The target is prephenate dehydrogenase from Alphaproteobacteria.

Target sequence: MSFLIKQLTIVGVGLMGASLALALKRKDLVGEVVGVDRRRNSLDYALENGVIDRATTSIAEGAKGASVVLIATPVAAIVPTVKDCLPGLEPGCVVTDVGSVKGNIVAQCEAMMPEGCSFVGGHPIAGREHSGVEAALASLFDGSRTILTPSDTTDKQAVELISEMWEAVGAGVEKMEPAWHDQVLAATSHLPHLMAYNVVNTLSDLEDHLRSEVFRYAASGFRDFTRIASSDPTMWRDICLENRDAILTILNRFRDDLDKLTTRVESGDADGLYGIFARSKDTRQRILQENKVLRGD

Starting minibinder: NEELIERLEELIEHLARLMKFYPSVAKDKEEYRAEYEENPNGYNPYIYEAYFADYKEDLESLLEMIEDVLEQIIEVLEELQ

Predicted starting complex, target first:
């Protein structure tokens, strides 16, 4: 056995899928890469630049003979795409994804697997300012983290194969239960993004003359805080729909905490306000210090 | 100067590849929109919108990459003075 993966099939040959293919090929870890995409020009580019070895627009055809099938589609398309792979899947195949939401996706995709096949939920936390197959980098995952989300029933050898794949391209692999992943990401990623959008919209809905003055005096703090409101609104719509329950939970907690803050402002509770802000400052500093230690380890 | 000229040649080749690819992605995006509009009932509208947004993001990225390469070309030309 000269390859970690005899055939890798990538469904969605964009930044993530193409970068993984490049990284594996440059380390001689994959025998054949099959690209599946509706975008014929992206497939042609990938063939011409050695990113993939064979191309098809048929998901089921691409899945045939694959040791690993990577679903690198938008989050809303993952479950239907796995369903479309089923006619081509062969015993021993591991299907995995790169989606940013896991819970229901893992449950549905595992339930669909034919006998002898496995689904391993994945979430590489990597990216760059550019997108598309032409932005692919063999080094994209160097020093990044990839979260794998096996369930209680996920085949352990399948999990180890996908772990080895991501480690080989430079990622540190972490494992979480699928529902826990979604709760953690709802707090650390989804809430901040939703708040950034909401802050911008709250200010833009002010009366015209006040809105003009507010935006005229907007400082670097506003720009820094709301930078992530420039993210793709279609992606965030789909995240909210796919991670609905976890997002609702954290939004409701945030709203309750905002009501408490509002009450203290309304009553002029100076000590209560100081306490809230001092605790937040200390907590943020501790979190940032803990992240330095974990990344340094 | 020879090192700068080699870098300039690489940048020009990269620019040429990006400029060639941009209209092909734009064409794929328009064809996808036309396919959807001819038969919207054959699509999940949220999945269509997600893929269409990917096309838009890829085109924006290509323009940014072209601008980045052009800026680097200008820098090299200024150093050759």

All structures and effects described here are computed predictions, not measurements.

## Round 1: E49Q/L62F

In the binder's second helix, E49 forms a salt bridge with target R237, and L62 rests against target E134. The pair of swaps ranks far lower than the starting design, which remains the baseline. No reliable binding pose emerges. Glutamine gives up the charge pairing and phenylalanine adds bulk, so either could be responsible.

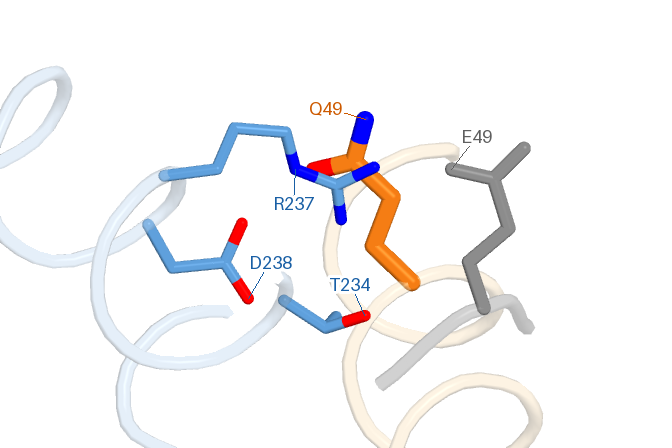
E49Q laid onto the earlier pose near target T234, R237 and D238, with the old side chain gray, the new one orange and target residues blue. Throughout, dashed lines are the polar contacts of just the one model drawn; some don't hold up in repeat predictions, and the text doesn't count them.

## Round 2: L18E/E49Y

L18, in the first helix, only grazes target E134, while E49 pairs with target R237. Predicted affinity falls sharply, and the binder cannot be placed with confidence. Plausibly, tyrosine fails to replace the salt bridge, or the new glutamate repels E134.

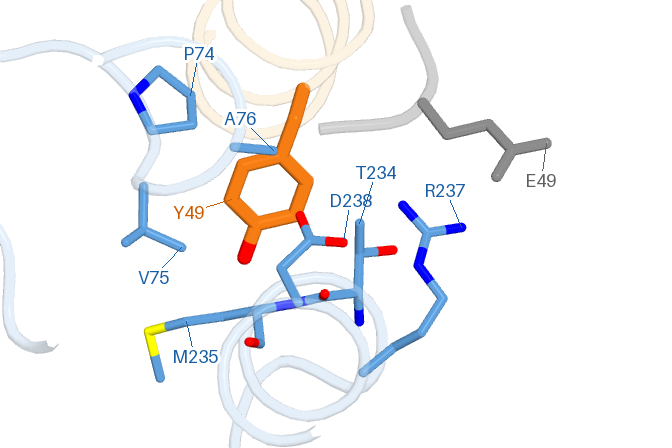
E49Y laid onto the earlier pose, with target residues including T234, R237 and D238.

## Round 3: F21L/Y46F/A50V

F21 lies against target N41, Y45, V133 and E134. Y46 contacts target R237, including a backbone hydrogen bond, and A50 sits on target P74. Together the swaps are predicted to be very harmful. With no dependable pose, the loss of a ring, the loss of a hydroxyl and the added branching cannot be told apart.

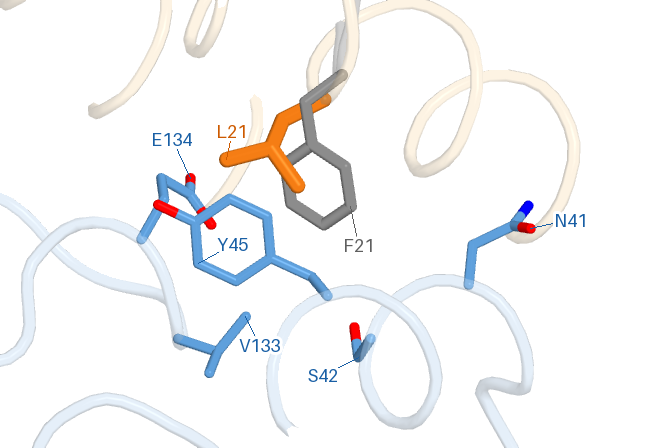
F21L laid onto the earlier pose beside target N41, Y45, V133 and E134.

## Round 4: Y46R/E64S

Y46 leans on target R237, and E64 lies just within reach of target E129 and H130. This variant ranks higher and becomes the baseline.

R46 keeps the backbone hydrogen bond, packs against target L241 and forms salt bridges with target D238 and E242, which may outweigh the like charge of R237. S64 hydrogen bonds to H130 and removes a negative charge near E129. Either swap could supply the gain.

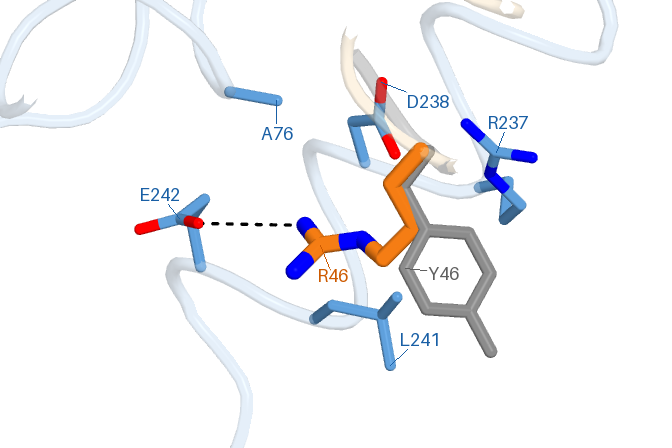
Y46R with target R237, D238, L241 and E242.

## Round 5: L18N/Y55Q

L18 brushes target E134, while Y55 hydrogen bonds to target R38 and packs against R39. The swaps are predicted to weaken binding greatly, and no trustworthy pose is found. Glutamine may be a poor substitute for a ring lying along arginine, and asparagine is less favorable than leucine in a helix.

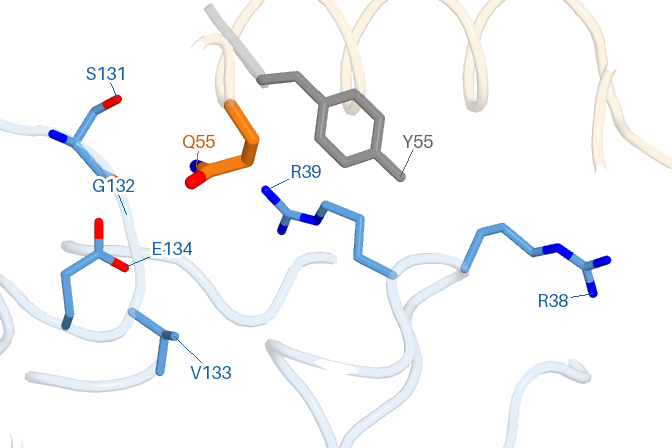
Y55Q with target residues including R38 and R39.

## Round 6: D28E/A50L/Y51M

D28 hydrogen bonds to the side chain and backbone of target N41. A50 touches target P74, and Y51 covers target T73, P74 and A77. The result ranks far below the baseline.

E28 still bonds to N41, but L50 moves to target A76 and A77, and M51 only skims target R38. Binder R46 also loses its backbone hydrogen bond. A small residue beside a ring probably fits the P74 surface better than two flexible chains.

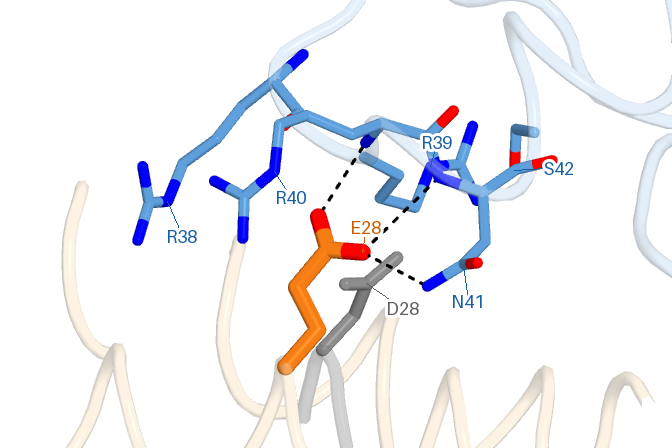
D28E beside target R38 through S42.

## Round 7: Y32F/A50L/D58S

Y32 rests on target R38, and A50 on target P74. D58 forms a salt bridge with target R39 and hydrogen bonds to target S131 and the G132 backbone. Predicted affinity drops steeply, with no convincing pose. Serine cannot reproduce aspartate's charged network, and leucine may crowd P74.

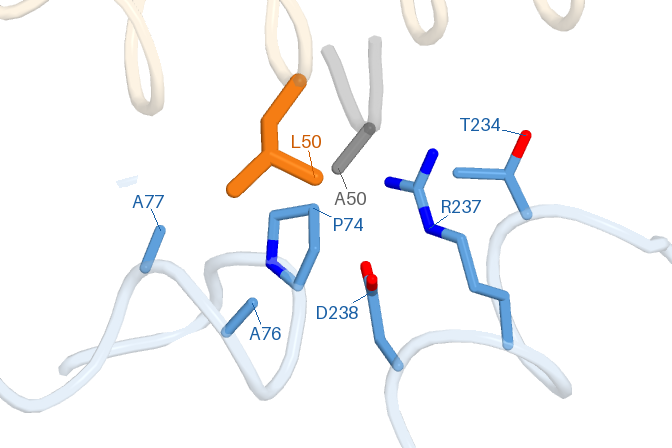
A50L with target residues including P74, A76 and A77.

## Round 8: R46Y/M65N

R46 pairs with target D238 and E242, and M65 spans target H130, E134 and A135. The combination is predicted to impair binding. Y46 keeps only the contacts with target R237, and N65 reaches only H130. Lost salt bridges and reduced packing are both reasonable explanations.

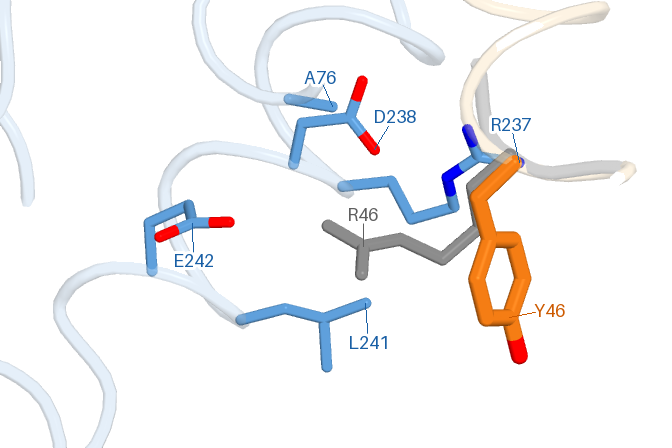
R46Y with target R237, D238, L241 and E242.

## Round 9: F21P/Y51F/D58N

F21 fits between target Y45 and E134, Y51 covers target P74, and D58 pairs with target R39. These swaps rank much lower and yield no reliable pose. Proline tends to disrupt helices and asparagine lacks the charge for a salt bridge, so little can be concluded about Y51's hydroxyl.

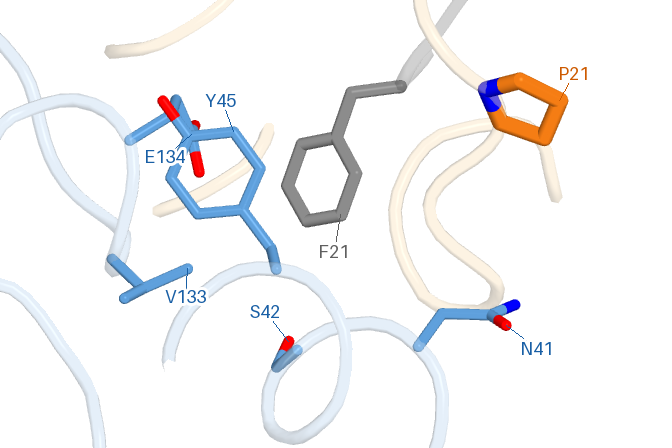
F21P laid onto the earlier pose near target N41, Y45, V133 and E134.

## Round 10: S24A/D54Q/L62A

S24 contacts target N41, including a backbone hydrogen bond. D54 scarcely reaches target P74, and L62 rests on target E134. Predicted affinity rises, and this variant is the new baseline.

A24 still touches N41, Q54 packs against P74, and A62 makes no lasting target contact. In the first helix, R17 gains a salt bridge with E134, L18 packs against E134, and K20 meets target Y45, although a few contacts elsewhere are lost. Trimming position 62 may let that helix settle closer, but no swap is tested alone.

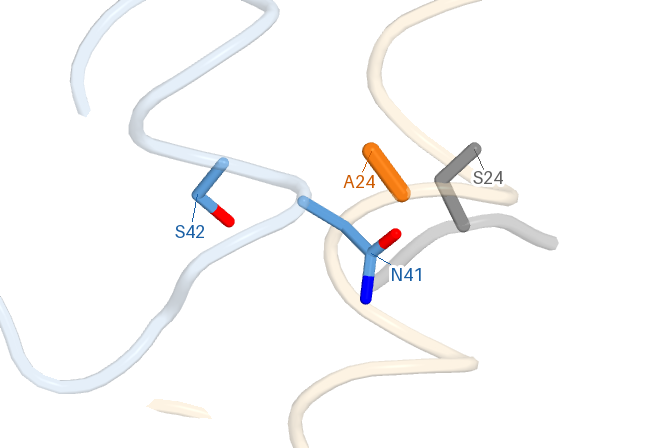
S24A beside target N41 and S42.

## Round 11: N1S/I47L/D68E

N1 has no stable target contact, I47 lies on target A76 and A77, and D68 sits near the like charge of target E129. The swaps are predicted to be harmless but bring no gain, so the baseline stays. S1 remains off the interface and L47 covers the same alanines. E68 adds a hydrogen bond to target H130 but still faces E129.

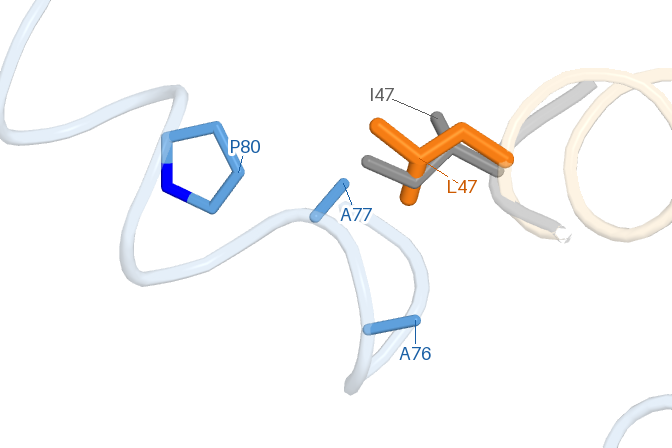
I47L with target A76, A77 and P80.

## Round 12: D28T/E57Q

D28 now hydrogen bonds to the backbone of target R40, N41 and S42, and to the latter two side chains. E57 contacts target S131, near the like charge of target D232. The pair is predicted to impair binding severely.

The pose shifts, T28 loses steady contact, and Q57 only grazes target M235. Removing the aspartate likely releases an anchor, outweighing any relief of repulsion at position 57.

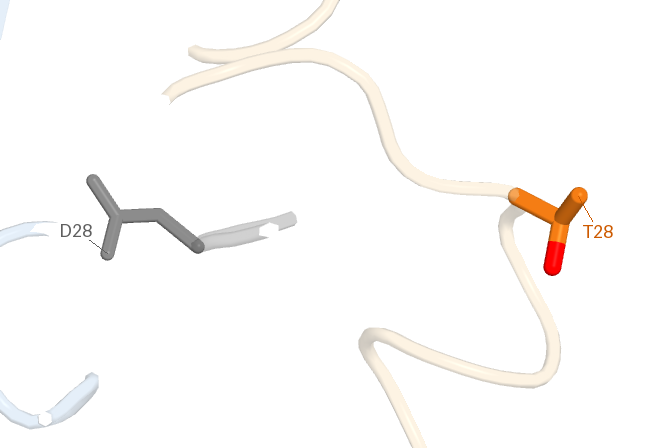
D28T with the old binder laid onto the new pose, and no target residue close enough to draw.

## Round 13: R46G/D58F/M65F

R46 packs along target R237, D238 and L241. D58 ties target R39 to the S131 loop, and M65 spans target H130, E134 and A135. The variant ranks far lower.

In a shifted pose, G46 keeps only its backbone hydrogen bond, F58 lands on target G14 and L15, and F65 hardly reaches H130. The new rings apparently cannot make up for the lost polar bonds and packing.

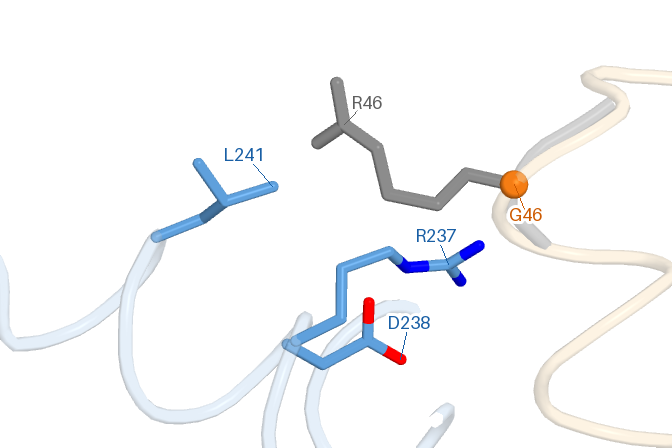
R46G with target R237, D238 and L241.

## Round 14: L18V/I47L

L18 packs against target E134, and I47 against target A76 and A77. Predicted affinity falls. Both new residues keep these contacts and L47 adds target P80, while binder K20 leaves target Y45, so the contacts explain little. Since I47L was tolerated in round 11, suspicion falls on valine, a weaker helix former than leucine.

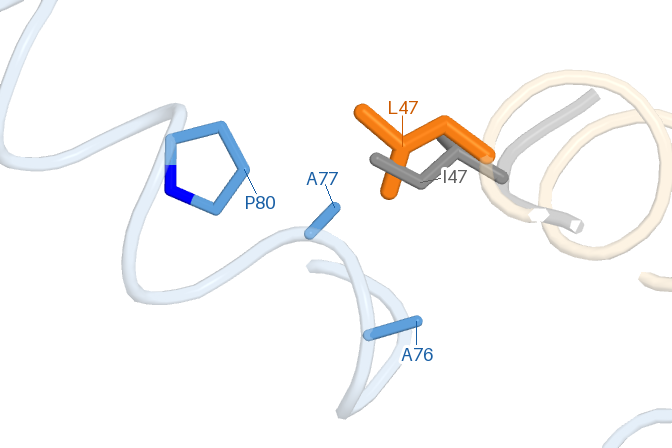
I47L with target A76, A77 and P80.

## Round 15: F21L/K27Q/S61T

F21 touches target Y45 and G132 through E134, and K27 rests on target N41. S61 contacts target H130 and hydrogen bonds to the target S131 backbone. The variant ranks about level with the baseline, which is kept.

L21 retains only Y45, Q27 brushes N41, and T61 loses steady contact. New packing by binder H14 on target V133 and binder M65 on target L137 may compensate. F21L can evidently be tolerated, at least in this setting.

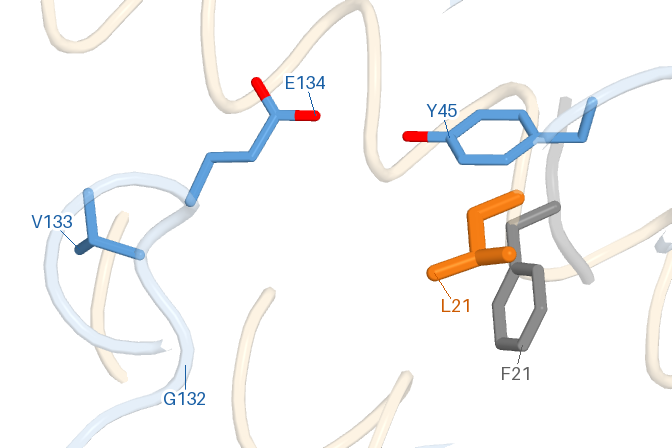
F21L with target Y45, G132, V133 and E134.

## Round 16: K27N/D28N

K27 lies against target N41, and D28 bonds along target R40 through S42. The swaps are predicted to weaken binding markedly.

The pose moves, N27 only skims N41, and N28 keeps just its packing on target R39 and a hydrogen bond to S42. Asparagine matches aspartate in size, which suggests that charge matters at the start of this target helix.

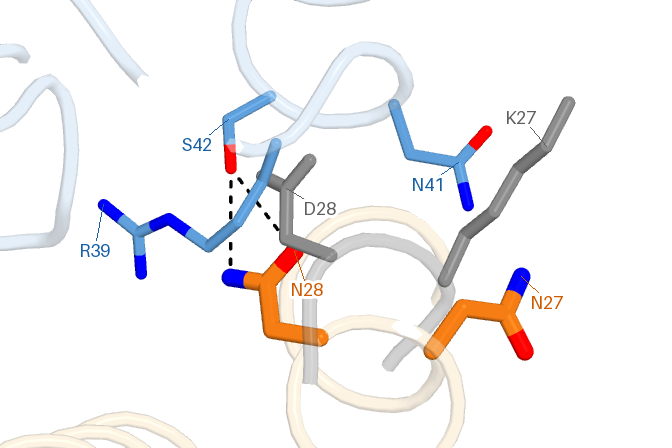
K27N/D28N near target R39, N41 and S42, with the old binder laid onto the new pose.

## Round 17: R46Y/Q54D/S64E

R46 packs along target R237, D238 and L241, Q54 rests on target P74, and S64 lightly touches target H130. Restoring their starting residues is predicted to be very harmful.

The binder shifts, putting Y46 on target A76 and D54 in a salt bridge with target R39, close to the like charge of target D37. E64 grazes target E129 and H130, and binder R17 loses its salt bridge with target E134. The three baseline residues appear to help hold the pose as a group.

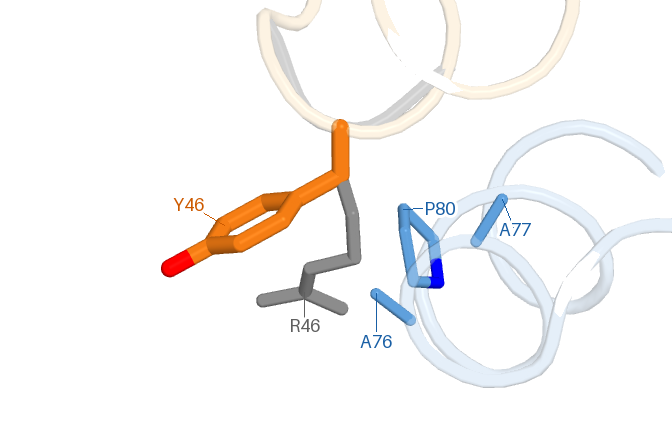
R46Y near target A76, A77 and P80, with the old binder laid onto the new pose.

## What the target wants

The best design comes from round 10. It carries S24A/Y46R/D54Q/L62A/S64E's reverse at position 64, E64S, ranks above the start and has a confidently predicted interface.

Final sequence: NEELIERLEELIEHLARLMKFYPAVAKDKEEYRAEYEENPNGYNPRIYEAYFAQYKEDLESALSMIEDVLEQIIEVLEELQ

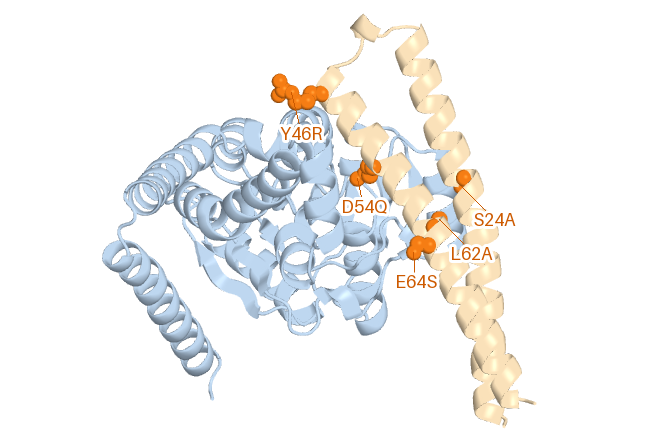
The final complex, with the target pale blue, the binder pale orange and side chains that differ from the start as orange spheres.

Although every swap was judged in combination, the predictions favor acidic anchors on the binder: D28 for target R40 through S42, D58 for target R39, S131 and G132, and E49 for target R237. They also favor arginine at 46, beside target D238 and L241, and neutral residues at 54 and 64.

Around target P74, the preferred arrangement is a small A50 beside aromatic Y51, with isoleucine or leucine at 47. Y55 packs on target R39. Near target E134, the predictions favor R17, L18 and M65 with a small residue at 62, while position 21 accepts phenylalanine or, in one setting, leucine.

They argue against neutralizing the acidic anchors, enlarging position 50, shortening the side chains at 18 or 65, and placing proline in the first helix.